Region 4 of Sigma-70 from Pseudonocardia posed a mixed chemical problem. Its helices presented aliphatic side chains, a shallow stretch of glycine and alanine, and several arginines, so a binder had to cover nonpolar surface while accommodating nearby charges.

Target sequence: MSQSEEPAVRALRELREQLAATIGDLETAAERLAELAELRTAGRSWSEIVLDEDRPLIVETITQALDDLGAVGSRFRREEARALHQEEMSISRIGQLFGVSRQRISALIHGGPPADRPVRAPAGDDG

Starting minibinder, 64 residues: SIDVTKLSDEELNAVLAQAFSDLTWGYSDVELAGGGEAERARRAYRRAAREFLRVMLEWIEHRR

Predicted structure:
Amino acid sequence: MSQSEEPAVRALRELREQLAATIGDLETAAERLAELAELRTAGRSWSEIVLDEDRPLIVETITQALDDLGAVGSRFRREEARALHQEEMSISRIGQLFGVSRQRISALIHGGPPADRPVRAPAGDDG
Amino acid sequence: SIDVTKLSDEELNAVLAQAFSDLTWGYSDVELAGGGEAERARRAYRRAAREFLRVMLEWIEHRR
């Protein structure tokens, strides 16, 4: 018997995958920064280092990794809150558990997209 | 801000958990913000993202 994956379980799996991806991206960014420092210590000018920097720029990769983690983490929290509420935990109790107001939980549960829908990235999308 | 370079592994894990919470709630706030609150929510999210980055990079260094 195969069971459809519950939205909260799917969001949890996606969060785990995104955490691993974010860690890898940040480790790569740190290695790229160390390489730039080595080039400078070896005598390369700052202008050469900056002009030769691979795309996407280190800052751009870090920003995107954080936005992706934020989006996936936010989706997981929404689906987790929805699952708790479906098990008849009150919105007030969920707020205590998450350390936020009941108004925040109500907005999270009722204001987000339907289950199994992707979310959009927030800050930085316009750049 | 806390100087994360001096924390024990257990303390750093706790600070990372809080920073992750702030990042993900910050994202939710931007997604759900209406009207005149949108710019405030975006600024708060950027602050949370900076803090998470600072803590996460220290956490990664502790795993080496």

All structures and outcomes were computed rather than measured, with binding predicted from how a model scored the interface. Each design was made from the best one so far, called the parent.

## Design 1: L23I, Y45L and A49I

In the binder's first helix, L23 lay against target L69 and G70. In its second, Y45 hydrogen-bonded to target D67, and A49 grazed L66. Substituting all three gave a design that ranked far worse than the parent and had no reliable placement on the target. Loss of the tyrosine hydroxyl may have contributed, but the effects could not be separated.

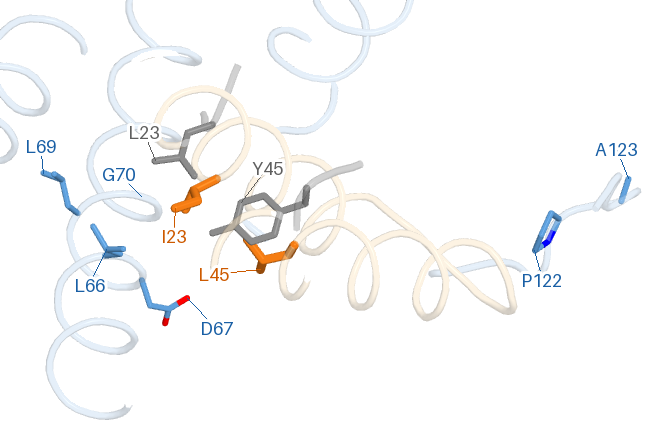
Binder L23I and Y45L near target L66, D67, L69 and G70, with old side chains gray, new ones orange and target residues blue. These views use one predicted model apiece and draw its polar contacts as dashes; the text follows the consensus of the predictions, so the two can differ.

## Design 2: L23I

L23I alone altered the binder's contact with target L69 and G70. The design was inferior by the score, and its binding mode was uncertain. Isoleucine branches closer to the backbone than leucine, which may have suited the helix or this shallow surface less well.

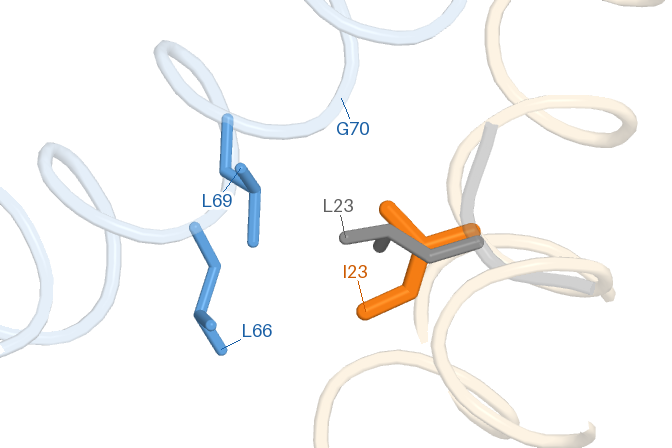
Binder L23I beside target L66, L69 and G70.

## Design 3: S28L

Leucine replaced S28, a first-helix residue hydrogen-bonded to target S74. By the model, this design was less likely to bind. No dependable complex emerged, plausibly because leucine added bulk and could not form that bond.

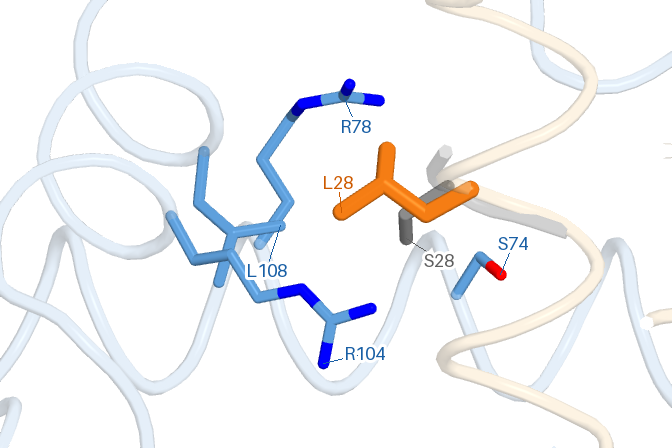
Binder S28L with target S74, R78, R104 and L108.

## Design 4: S21T, S28P and L53M

Binder S21 had brushed target R77, S28 had bonded to S74, and L53 had rested on I62. The triple substitution ranked far worse, leaving the new contacts unresolved. Proline was a likely culprit, since it lacks a hydroxyl and disrupts helices, although it was never tested alone.

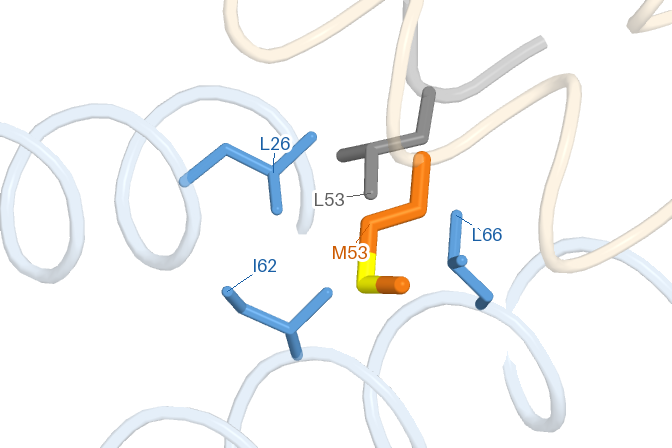
Binder L53M near target L26, I62 and L66.

## Design 5: E31N

Asparagine replaced the binder's E31, which formed a salt bridge from the first helix to target R78. The result ranked worse and could not be positioned with confidence. A shorter, neutral amide presumably could not replace the carboxylate's attraction to arginine.

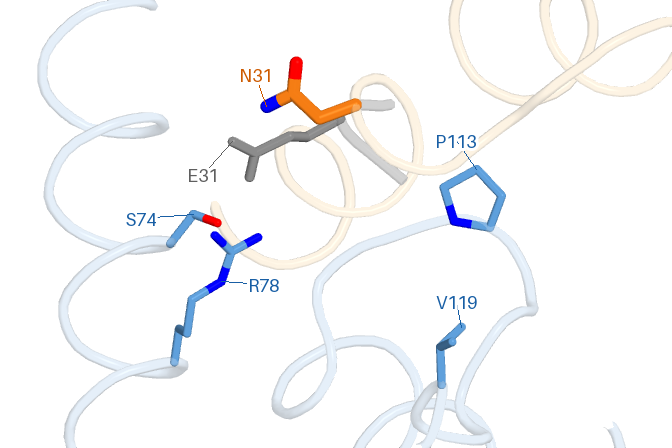
Binder E31N with target S74 and R78.

## Design 6: D29L

Another first-helix acid, D29, paired with target R104 and was changed to leucine. The model judged binding less likely. It settled on no clear arrangement, consistent with the loss of a useful salt bridge.

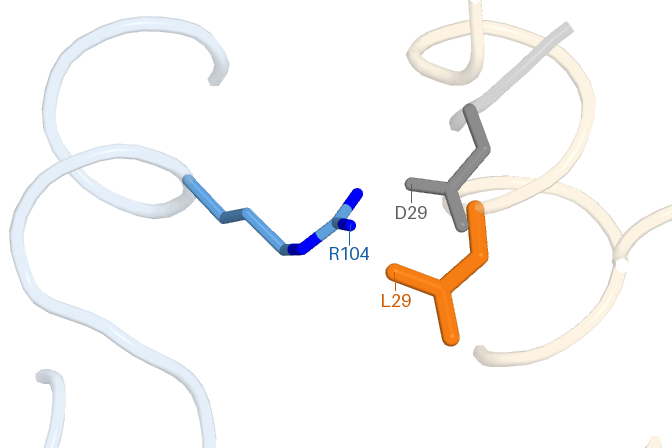
Binder D29L beside target R104.

## Design 7: Y27W, S28T and L57F

Binder Y27 covered target G70, A71 and S74, S28 bonded to S74, and L57 in the second helix just reached L26. Together these substitutions ranked far better, and the design became the parent.

W27 kept the tyrosine's contacts and extended to target D67, A121 and P122. T28 preserved the hydrogen bond, while F57 lay against target L26 and A30. The larger rings probably covered surface left open by small target residues, though no single substitution could be credited.

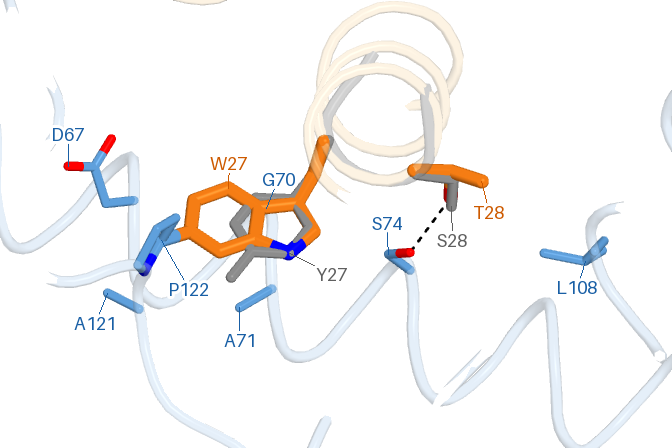
Binder Y27W and S28T with target D67, G70, A71, S74, A121 and P122.

## Design 8: E31V

Binder E31, the partner of target R78, was next changed to valine. This design was far inferior to the new parent by the score and yielded no trustworthy complex. Both valine and asparagine removed the charge, suggesting that the salt bridge mattered.

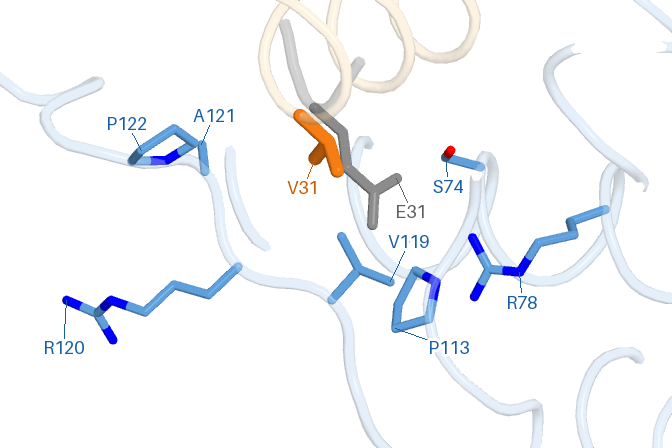
Binder E31V near target S74, R78 and P113.

## Design 9: W25Q

Glutamine replaced W25, a first-helix residue nestled among target R77, V100, R104 and L108. Binding became far less likely, by the model, and no contacts could be assigned reliably. Glutamine probably lacked the broad face needed to cover the aliphatic residues and arginine stems.

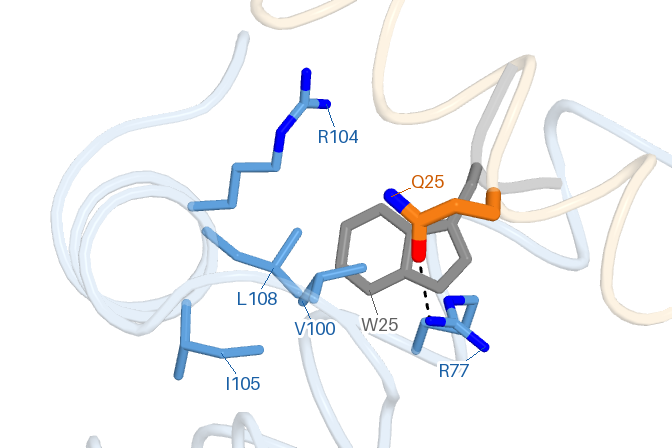
Binder W25Q among target R77, V100, R104 and L108.

## Design 10: R64Y

The binder's terminal R64, in only marginal contact with target E27, became tyrosine. The design ranked far worse, with no well-defined placement. Longer-range electrostatics may have been involved, but the contacts did not explain so large a loss.

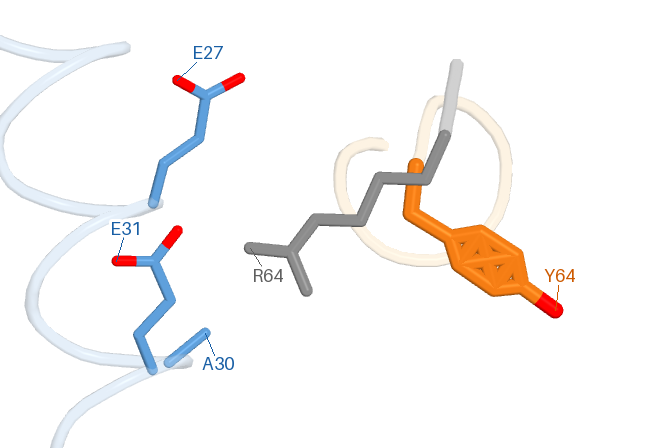
Binder R64Y near target E27, A30 and E31.

## Design 11: F57Y

F57Y added a hydroxyl to the binder ring resting on target L26 and A30. It proved inferior by the score. Y57 lost the L26 contact and only skimmed A30, perhaps because a polar group was costly to bury on this nonpolar patch.

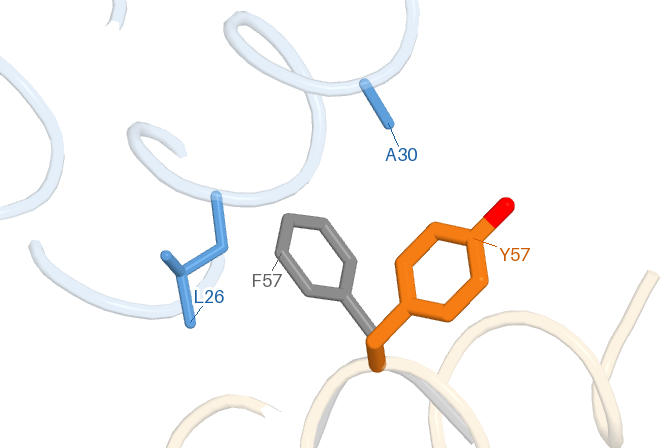
Binder F57Y beside target L26 and A30.

## Design 12: F20V, R46K and R64P

In the parent, F20 contacted target L15 and L69, R46 hydrogen-bonded to the backbone of target D126, and R64 grazed E27. The combination ranked far worse. None of the new residues held a stable contact, and binder M56 lost target I23, although F57 gained I62. Valine was probably too short to replace the ring, but the other substitutions may have shared responsibility.

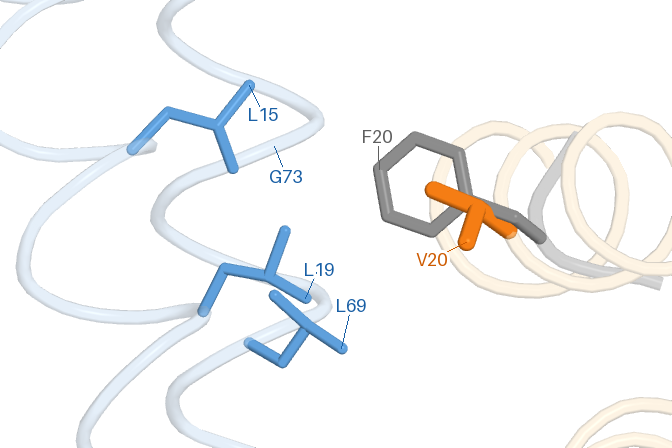
Binder F20V with target L15, L19 and L69.

## Design 13: W27A

Alanine replaced binder W27, which spanned target D67, G70, A71, S74, A121 and P122. The model rated this design far less likely to bind. A27 reached only G70, supporting the inference that this flat stretch needed a large side chain from the binder.

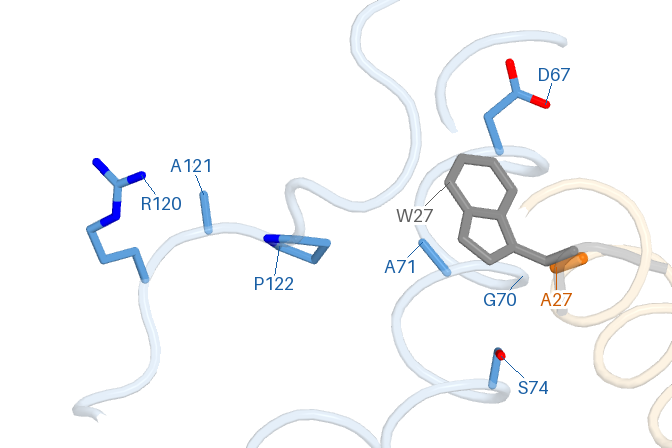
Binder W27A with target D67, G70, A71 and S74.

## Design 14: I60L

Near the end of the second helix, I60 leaned on target L26 and E27 and was exchanged for leucine. The design ranked better, and I60L was carried forward. L60 touched the same residues, so the gain may have reflected a closer fit or leucine's greater preference for helices.

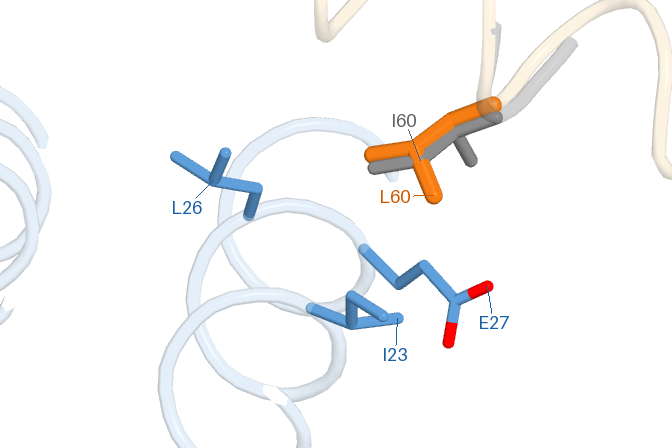
Binder I60L beside target I23, L26 and E27.

## Design 15: T28Q

Binder T28, hydrogen-bonded to target S74, was changed to glutamine. By the score, the result was far inferior. Q28 retained the bond and added a contact with target L108, so hydrogen bonding alone appeared insufficient. Taken with S28L, this suggested a position suited to small side chains.

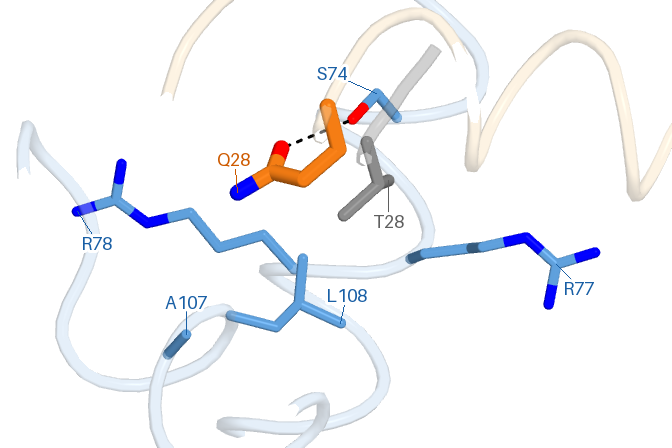
Binder T28Q near target S74 and L108.

## Design 16: H62R

Arginine replaced H62, a second-helix residue with no persistent target contact. This design was superior by the score and became the parent. R62 likewise made no lasting contact, although binder T24 now touched target G70. Altered charge or helix stability might have helped, but the contacts offered no direct explanation.

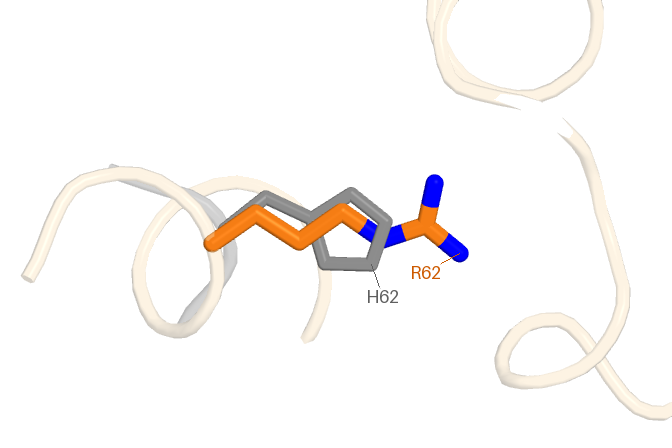
Binder H62R, with no target residue close enough to be drawn.

## Design 17: W25Q, T28H and A49Y

Binder W25 sat among target R77, V100, R104 and L108, T28 bonded to S74, and A49 lightly touched L66. With all three substituted, the design ranked far worse and lacked a credible bound arrangement. W25Q had been damaging alone and might have sufficed, while the added bulk at 28 and 49 could not be assessed separately.

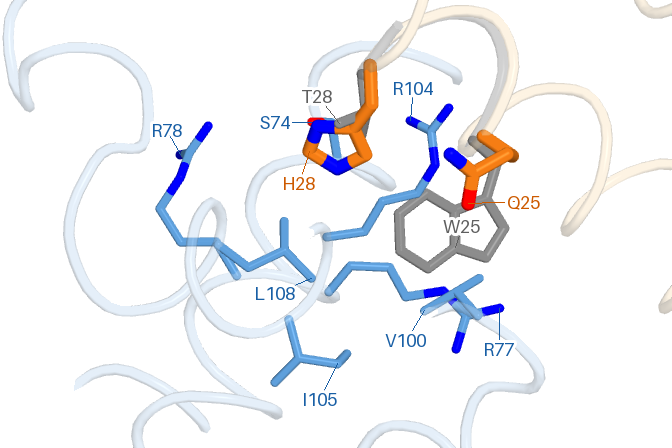
Binder W25Q and T28H with target S74, R77, V100, R104 and L108.

## What the predictions favored

Design 16 was the best overall. It carried Y27W, S28T, L57F, I60L and H62R, ranked far better than the start, and had a confidently predicted interface.

Final sequence: SIDVTKLSDEELNAVLAQAFSDLTWGWTDVELAGGGEAERARRAYRRAAREFLRVMFEWLERRR

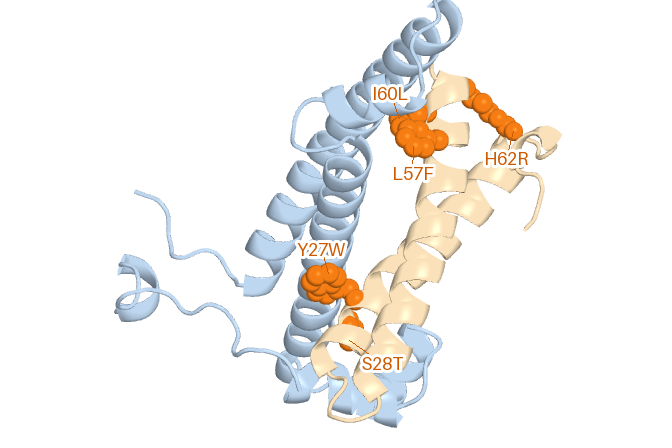
The final complex, with the target pale blue, the binder pale orange and side chains differing from the start as orange spheres.

On the binder's first helix, the predictions favored large aromatics at 25 and 27, the former against target V100, L108 and neighboring arginines, the latter over G70 and A71. They also favored a small hydroxyl-bearing residue at 28 for target S74, and acids at 29 and 31 for R104 and R78. Binder F20 and L23 covered target L69, while T24 hydrogen-bonded to R77.

On the second helix, the preferred face was largely nonpolar, with F52, L53, M56, F57 and L60 covering target I23, L26, I62, L66 and L69, and Y45 bonding to D67. Of these positions, only 57 and 60 were varied alone, favoring phenylalanine over tyrosine and leucine over isoleucine. Arginines at binder positions 62 and 64 were preferred for unclear reasons. The changes to avoid, by the model, were shrinking either tryptophan, neutralizing either acid, placing bulk at 28, branching near the backbone at 23, and adding a hydroxyl at 57.